A nanobody against a bacterial thioesterase domain-containing protein

The target was a thioesterase domain-containing protein from a Deltaproteobacteria bacterium.

Target sequence: MSTPMSELVAQLVKLNPEARASAINAFSGGLDAHLGLRFTWCDQDKVIATLTAQQEHTQVYGLVHGGVYCSMVEAVGSCGSAMRHLPSGRLPVGVKNQTEFRRGVRAGTILTATGIPSETTEDGSTWQVEITDPSGRLCASGRLTTRALPPGTPVGGKALRLPTSGS

Starting nanobody, the first baseline: QVQLVESGGGLVQAGGSLRLSCAASGYTYSINNVGWYRQAPGKERELVAGINLITGDTYYADSVKGRFTISRDNAKNTVYLQMNSLKPEDTAVYYCAANSPGVLGFDYWGQGTQVTVSS

Computed backbone of the complex, before any changes:
């Protein structure tokens, strides 16, 4: 017996993209919430999120840590994959994050991550993400590849088995 | 591990106000978010409002924006739903729900409290 979509997910799929982003922000947790990531648009064709860089996001030279860019790519790509796969009851998990760092920024900079899908199959999707500063300059770009787990696969709150490609 | 108890429901005339409370006990620091759902007879349960306990971000359904306000009192481990300008269509059983880190959806639910708005 497959598990139906959760009450929260069922509600989210009915919302327009801006309202969905608002709901996602109200119900987010973990790293995304603690980083201060805020979605502004979420649908199956585009995801937009912002992060206002703070001192805690910087590395020893005072620039935003490259890991923050990776985290933004992960969050935006995961949201996009969820938009594509959760309506059918599949559970996306990230399997590969490739992020290139193009420009360093300081605390105070508002970063915008914009994701679009580049490939979607029944078994997963890949999202391309560009991170820009307020002037529109490219600060980082990345790709997140996810695997969409079959309906009914148990999902715990803790580290379950990570997806493997059969390697 | 977490128990949620709603209170504050009752009968009220249209245009009136009620404040619902969702008191959490047990392992409460593991809760990230609280949502309020409602279910009227013969209707699907709908998400009414939500609050992120980490960021403070809130969500409101269009049907209640401007009339309902969600808030929290961390000292009491309680989330409130202030319902103003109540209408007969707000009549429902109201449930609070919470999720914890790493859970897709709400893993704790209260028993519900009845709100009845008479015309």
């Amino acid at each position: 017996m497959s598990t139906p979509m959760s009450e929260l997910v069922a509600q989210l799929v009915k919302l327009n993209p801006e309202a969905r982003a608002s709901a996602i922000n109200a119900f987010s947790g973990g790293l995304d919430a603690h980083l201060g990531l805020r979605f502004t648009w979420c649908d199956q064709d585009k995801v937009i999120a912002t992060l206002t860089a703070q001192q805690e996001h910087t590395q020893v030279y005072g620039l935003v840590h490259g890991g923050v860019y990776c985290s933004m790519v992960e969050a935006v790509g995961s949201c996009g994959s969820a938009m594509r796969h959760l309506p059918s009851g599949r559970l996306p998990v990230g399997v590969k994050n490739q992020t290139e760092f193009r420009r360093g920024v300081r605390a105070g900079t508002i970063l915008t991550a914009t994701g679009i899908p580049s490939e979607t199959t029944e078994d997963g999707s890949t999202w391309q993400v560009e991170i820009t500063d307020p002037s529109g300059r490219l600060c980082a770009s990345g790709r997140l590849t996810t695997r969409a787990l079959p309906p009914g696969t148990p999902v715990g709150g803790k580290a379950l088995r990570l997806p493997t490609s059969g390697s | 591990q977490v128990q949620l108890v709603e209170s504050g429901g009752g009968l009220v005339q249209a245009g009136g106000s009620l404040r619902l409370s969702c008191a959490a006990s047990g392992y409460t620091y593991s809760i990230n978010n609280v949502g309020w759902y409602r279910q009227a007879p013969g209707k699907e349960r709908e998400l009414v409002a939500g609050i992120n306990l980490i960021t403070g971000d809130t969500y409101y359904a269009d049907s209640v924006k401007g009339r309902f306000t969600i808030s929290r009192d961390n000292a009491k481990n309680t989330v409130y739903l202030q319902m103003n300008s109540l209408k007969p269509e707000d009549t429902a059983v109201y449930y609070c729900a919470a999720n914890s880190p790493g859970v897709l959806g709400f893993d704790y639910w209260g028993q519900g409290t009845q709100v009845t708005v008479s015309s």

Every structure and binding outcome described here was computed by a model, and experiments might show something different.

1. Introducing I54V/Y59K/G102Q into the binder was predicted to lower its affinity for the target sharply. In the baseline, Y59 in CDR2 packed against L15, S22, A23 and F27 of the target, and I54, also in CDR2, lay against target A33 and H34. G102 in CDR3 made no steady contact. The mutant's placement was too uncertain for new contacts to be read. Exchanging a broad aromatic ring for a charged lysine in a largely nonpolar pocket may have contributed, but the three substitutions were not separated. The baseline stayed.

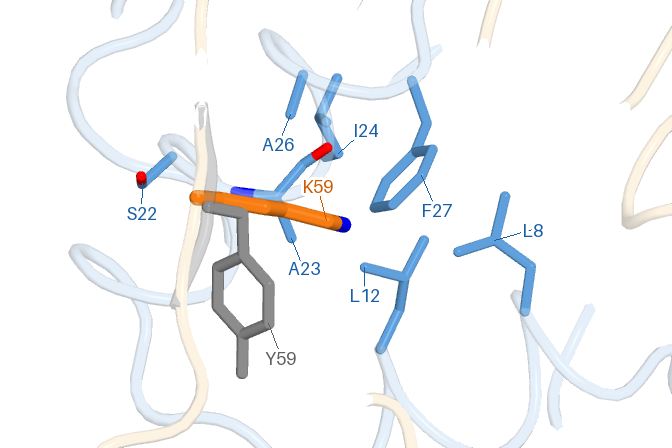
Close-up of Y59K laid onto the baseline's pose, with the old side chain gray, the new one orange and target residues, including S22, A23 and F27, blue. Dashes in these pictures mark polar contacts in a single prediction; a bond that most other predictions lack is treated as absent in the text.

2. Were the binder to take on G50N/D57T/Y59H, the result would be a large predicted loss of binding. All three positions are in CDR2. G50 only grazed target A26 and F27, D57 formed a salt bridge with target R38 and packed on N25, and Y59 filled its pocket. The model could not place the mutant reliably. Threonine has no charge to offer R38, a plausible contributor among the three. The baseline was kept.

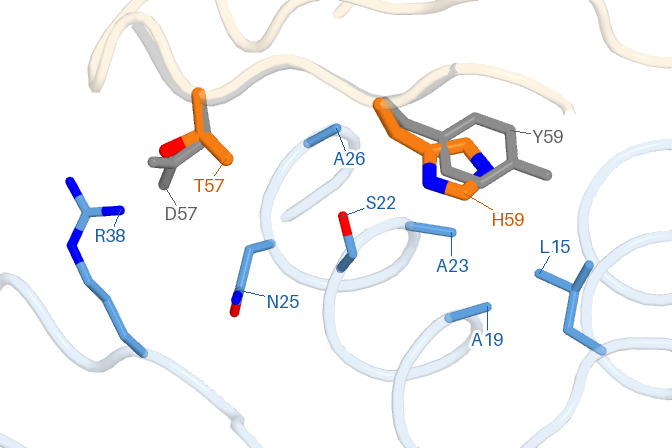
Close-up of Y59H and D57T laid onto the baseline's pose, with target residues including S22, A23, N25 and R38.

3. Per the model, N33I probably lowered affinity for the target. N33, in CDR1, had used its side chain to hydrogen-bond to the backbone of target A26 and S28 while packing on F27. I33 kept only the packing. Elsewhere, the binder's W109 gained contact with target S2, but N52 lost a hydrogen bond to S28. Isoleucine's hydrocarbon side chain cannot hydrogen-bond, which probably accounts for at least part of the decline. The baseline was unchanged.

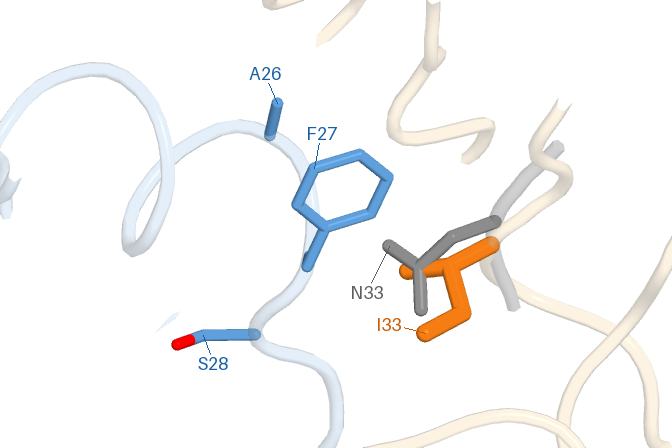
Close-up of N33I, with target residues A26, F27 and S28.

4. Introducing N52F/T58N/N99L into the binder was predicted to lower its affinity for the target severely. N52 in CDR2 was richly bonded: its side chain reached the backbone of target N25 and S28 and also bonded to S28 itself, while its own backbone paired with that of A26. T58 made slight contact with S22 and A26, and N99 in CDR3 made none that lasted. No trustworthy arrangement emerged for the mutant. Phenylalanine cannot replace asparagine's polar bonds, a likely but unisolated cause. The baseline stood.

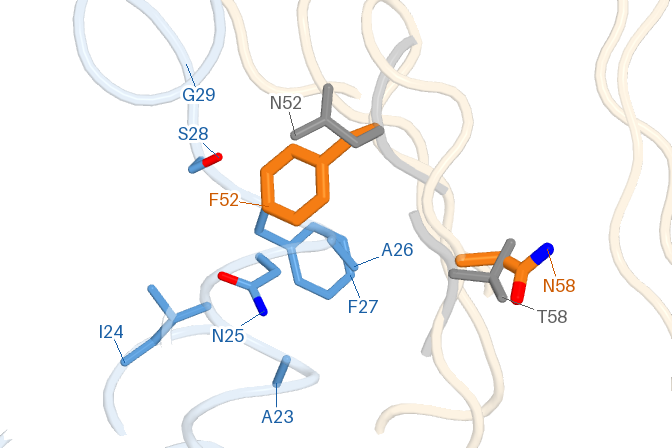
Close-up of N52F and T58N laid onto the baseline's pose, with target residues including N25, A26, F27 and S28.

5. Were the binder to take on D57P, the result would be a predicted loss of binding. D57, in CDR2, had paired its negative charge with target R38 and packed on N25. P57 still touched both residues, but only by packing. Nearby, the binder's I54 also came away from target A33 and H34. Since proline is uncharged, the lost salt bridge is the likeliest explanation. The baseline carried on.

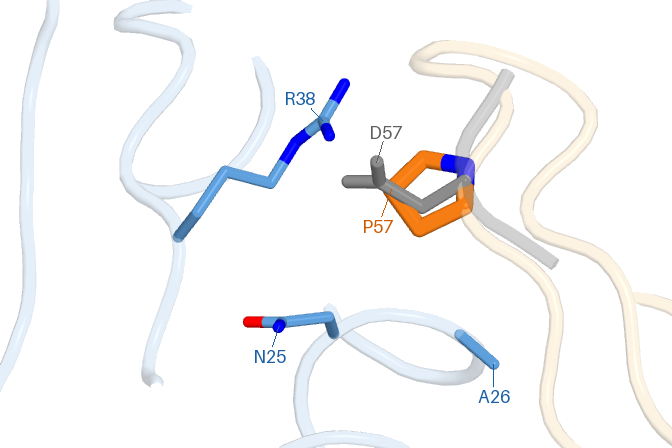
Close-up of D57P, with target residues N25, A26 and R38.

6. Per the model, Y59N probably lowered affinity for the target by a wide margin. Here the CDR2 tyrosine was replaced on its own. It had covered target L15, S22, A23 and F27, and without it the predicted complex lost its definition. Asparagine is smaller, more polar and not aromatic, so it probably could not fill the same space. The baseline was retained.

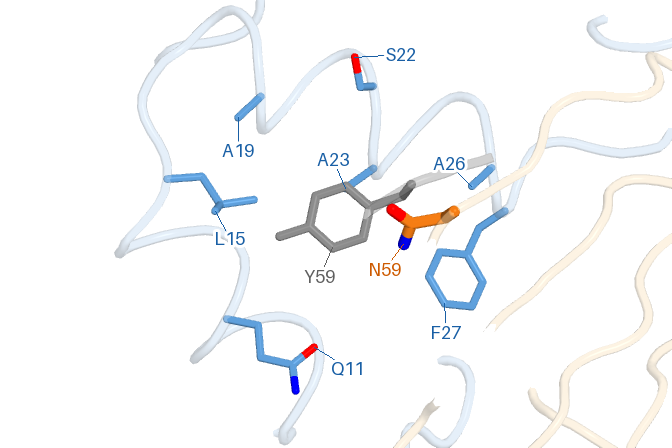
Close-up of Y59N, with target residues including L15, S22, A23 and F27.

7. Introducing N32L/N52V/G105N into the binder was predicted to lower its affinity for the target greatly. N32 in CDR1 brushed against S28, G29 and G30 of the target, G105 in CDR3 lay lightly against S6 and L8, and N52 held its network around N25, A26 and S28. The mutant's pose could not be trusted. Valine, like phenylalanine, lacks the polar group that N52 used, although the other two substitutions may also have mattered. The baseline remained.

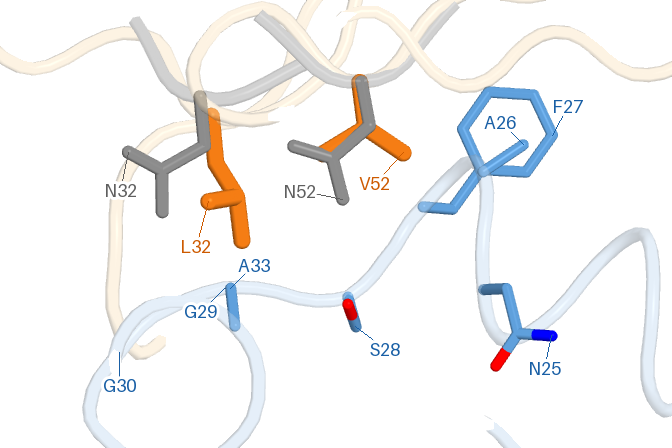
Close-up of N52V and N32L laid onto the baseline's pose, with target residues including N25, A26, S28 and G29.

8. Were the binder to take on G50W/Y59T/L104H, the result would be a steep predicted loss of binding. G50 and Y59 are in CDR2, and L104, in CDR3, had only a glancing contact with target S6. Once more the model offered no dependable placement. Threonine is much smaller than tyrosine, while tryptophan adds great bulk where glycine had sat close to A26 and F27. Either change could have done harm, and the trial cannot say which. The baseline did not move.

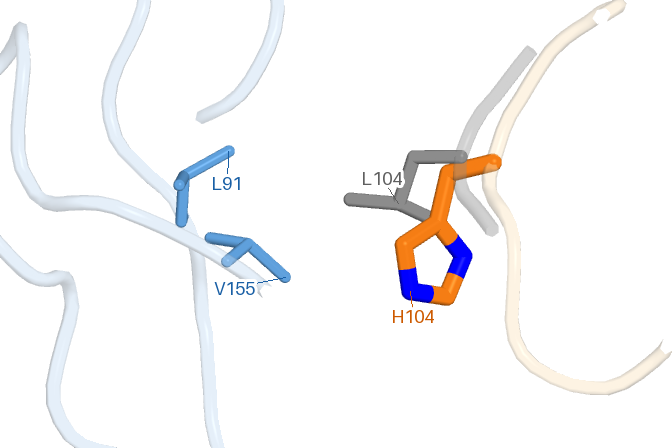
Close-up of L104H laid onto the baseline's pose, with target residues L91 and V155.

9. Per the model, I54R/S100L probably boosted affinity for the target. Neither new side chain, R54 in CDR2 or L100 in CDR3, made a steady contact, and I54's packing on target A33 and H34 was given up. The visible gains lay elsewhere: the binder's N32 hydrogen-bonded to the backbone of S28, and R45 packed on E7. These contacts do not show how the substitutions helped, or which one did. The mutant became the new baseline.

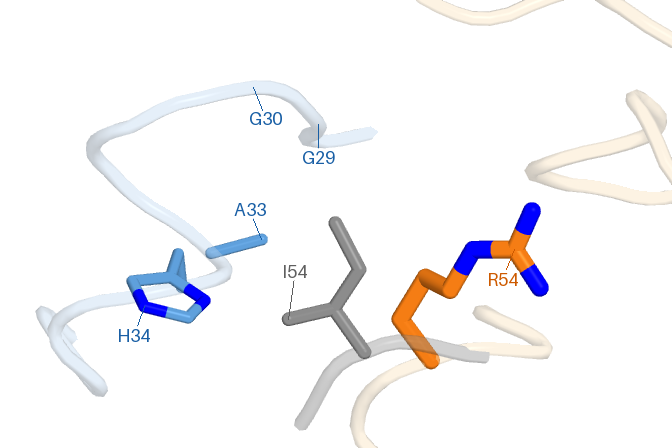
Close-up of I54R, with target residues G29, G30, A33 and H34.

10. Introducing Y59A into the binder was predicted to lower its affinity for the target drastically. Y59 had packed on target L15, S22 and A23. A59 still met S22 and A23 but no longer reached L15, and the neighboring T58 lost its backbone hydrogen bond to S22. R54 gained a hydrogen bond to H34, with no sign of rescue. Alanine is probably too small to cover this patch. The baseline from trial 9 stayed.

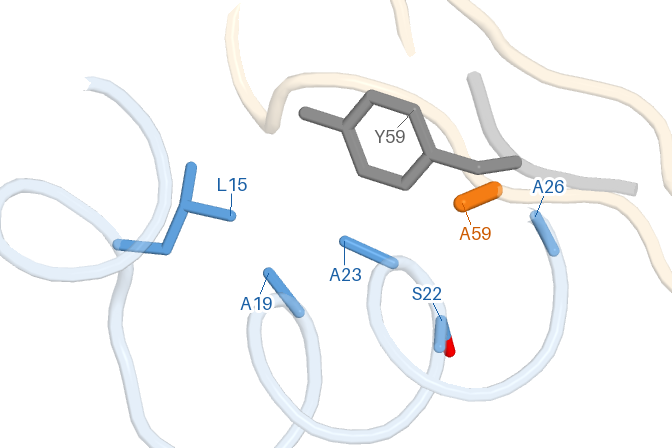
Close-up of Y59A, with target residues including L15, A19, S22 and A23.

11. Were the binder to take on G35N/T58I/D107H, the result would be a heavy predicted loss of binding. N35 in CDR1 gained packing on target F27, and I58 in CDR2 kept its backbone bond to S22. In CDR3, however, D107 had packed on P4 and M5 and bonded through its side chain to the backbone of M5, whereas H107 barely met P4. The binder's N52 and W109 also lost contacts, with S28 and E7. The lost bond at M5 is a plausible factor, not a proven one. The baseline held.

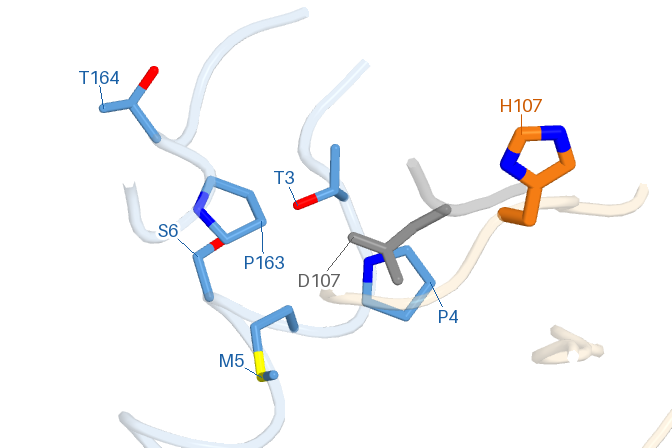
Close-up of D107H, with target residues including T3, P4, M5 and S6.

12. Per the model, Y29G probably boosted affinity for the target. Position 29, in CDR1, made no steady contact either as tyrosine or as glycine. Away from it, the binder's Y59 extended its packing to target A19, while N32 lost its bond to the backbone of S28. With one contact gained and one lost, the interface does not clearly explain the improvement. Y29G joined the baseline.

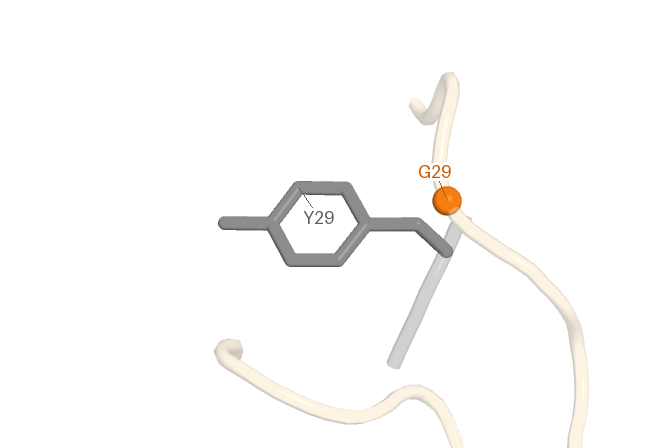
Close-up of Y29G, where no target residue is close enough to be drawn.

13. Introducing G50S into the binder was predicted to lower its affinity for the target very substantially. G50, in CDR2, had sat lightly against A26 and F27, and the model lost confidence in the complex once serine took its place. Serine is among the smallest side chains, so the likely lesson is that there is little spare room here. The baseline was left as it was.

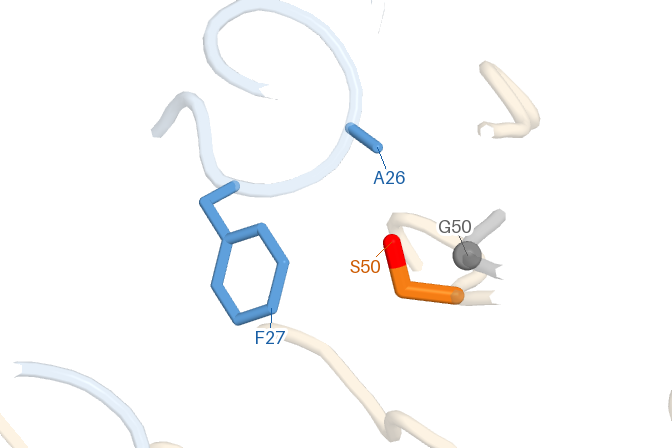
Close-up of G50S, with target residues A26 and F27.

14. Were the binder to take on R54I/D57E, the result would be almost no predicted change in binding. In CDR2, I54 regained the packing on target A33 and H34 that R54 had lacked. E57 kept the salt bridge with R38, as well as contact with N25, while Y59 let go of A19. Glutamate carries the same negative charge as aspartate, which probably explains why the pairing survived. The baseline was not replaced.

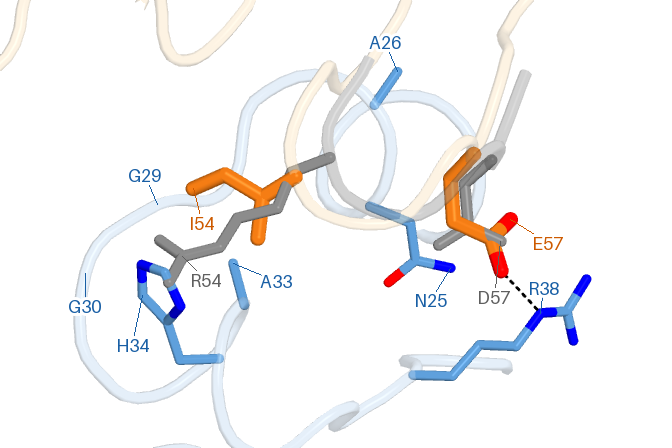
Close-up of D57E and R54I, with target residues including N25, A33, H34 and R38.

15. Per the model, R54S probably left affinity for the target about the same. R54 had scarcely touched H34, and S54 scarcely touched A33. With so little contact on either side of the exchange, a small effect is unsurprising. The baseline kept its arginine.

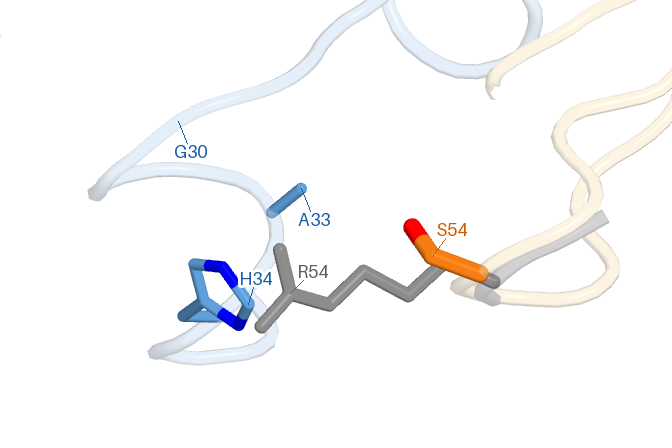
Close-up of R54S, with target residues G30, A33 and H34.

16. Introducing N99G into the binder was predicted to lower its affinity for the target. This CDR3 position made no steady contact before or after. The binder's N32 regained its bond to the backbone of S28 and F106 packed on F27, but R45 lost E7, T58 lost its backbone bond to S22, and A97 lost P4. Those losses accompany the decline, yet how position 99 caused them is unclear. The baseline continued.

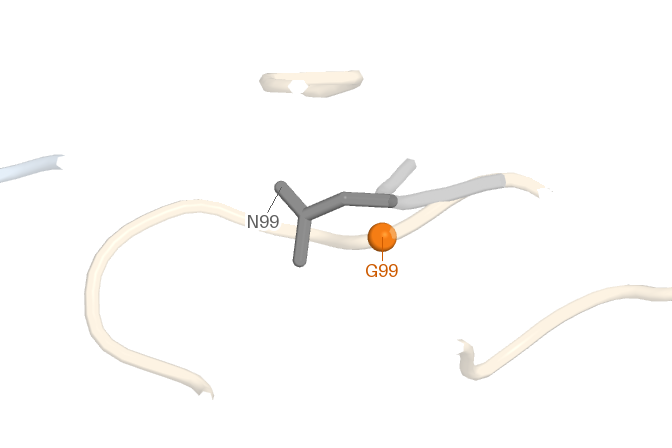
Close-up of N99G, where no target residue is close enough to be drawn.

17. Were the binder to take on N33S/I51T/P101L, the result would be a predicted improvement in binding. S33 in CDR1 kept the packing on target F27, T51 in CDR2 still only skimmed A26, and L101 in CDR3 made no steady contact. Elsewhere, N32 bonded to the backbone of S28, L104 packed on M5, and D107 regained its bond to the backbone of M5. Credit cannot be divided among the three. The mutant became the baseline.

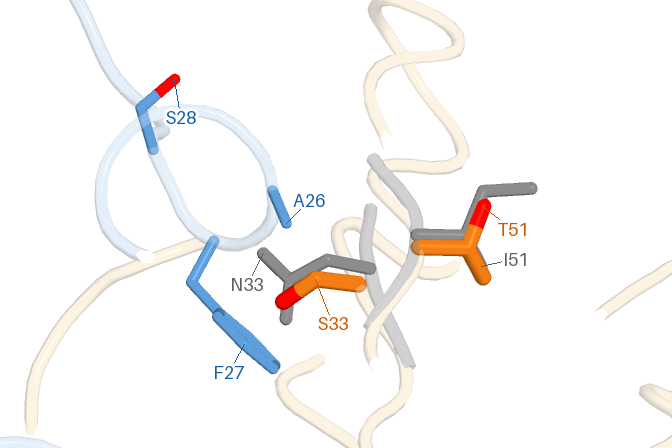
Close-up of N33S and I51T, with target residues A26, F27 and S28.

The last mutant was the best overall, predicted to bind far better than the starting nanobody. It carries Y29G, N33S, I51T, I54R, S100L and P101L.

Final design: QVQLVESGGGLVQAGGSLRLSCAASGYTGSINSVGWYRQAPGKERELVAGTNLRTGDTYYADSVKGRFTISRDNAKNTVYLQMNSLKPEDTAVYYCAANLLGVLGFDYWGQGTQVTVSS

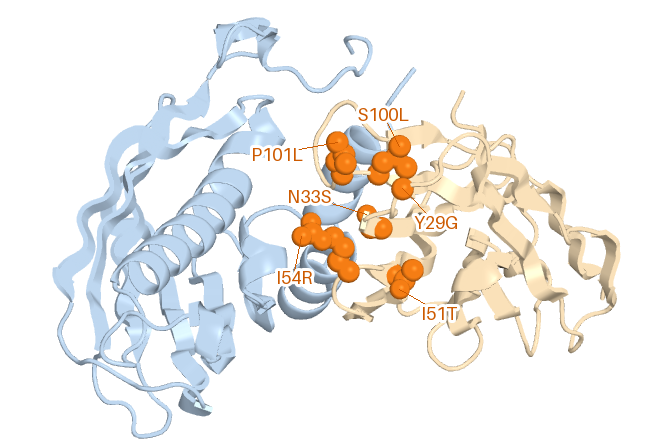
The whole final complex, with the target pale blue, the binder pale orange and the side chains that differ from the start shown as orange spheres.

What this target wants from a binder

The predictions favor a large aromatic side chain at position 59, set against target L15, A19, S22 and A23. Asparagine and alanine each failed there alone, and lysine, histidine and threonine failed in combinations. Position 57 wants a negative charge facing R38: proline was worse, while glutamate was tolerated alongside R54I. N52 is best left to its polar bonds with N25, A26 and S28, although its replacements were tried only in company. D107, which bonds to the backbone of M5, deserves the same caution.

Glycine should stay at position 50, since even serine was predicted to be very costly. At position 33, isoleucine was unfavorable, while serine appeared in an improved mutant. Position 54 is more forgiving: arginine and serine scored alike, as did isoleucine when paired with D57E.

Residues away from the contacts still matter. Y29G helped and N99G hurt, neither for a reason the contacts make plain. In the framework, E44 kept its salt bridge with K14 from start to finish, but it was never varied, so its importance remains an inference.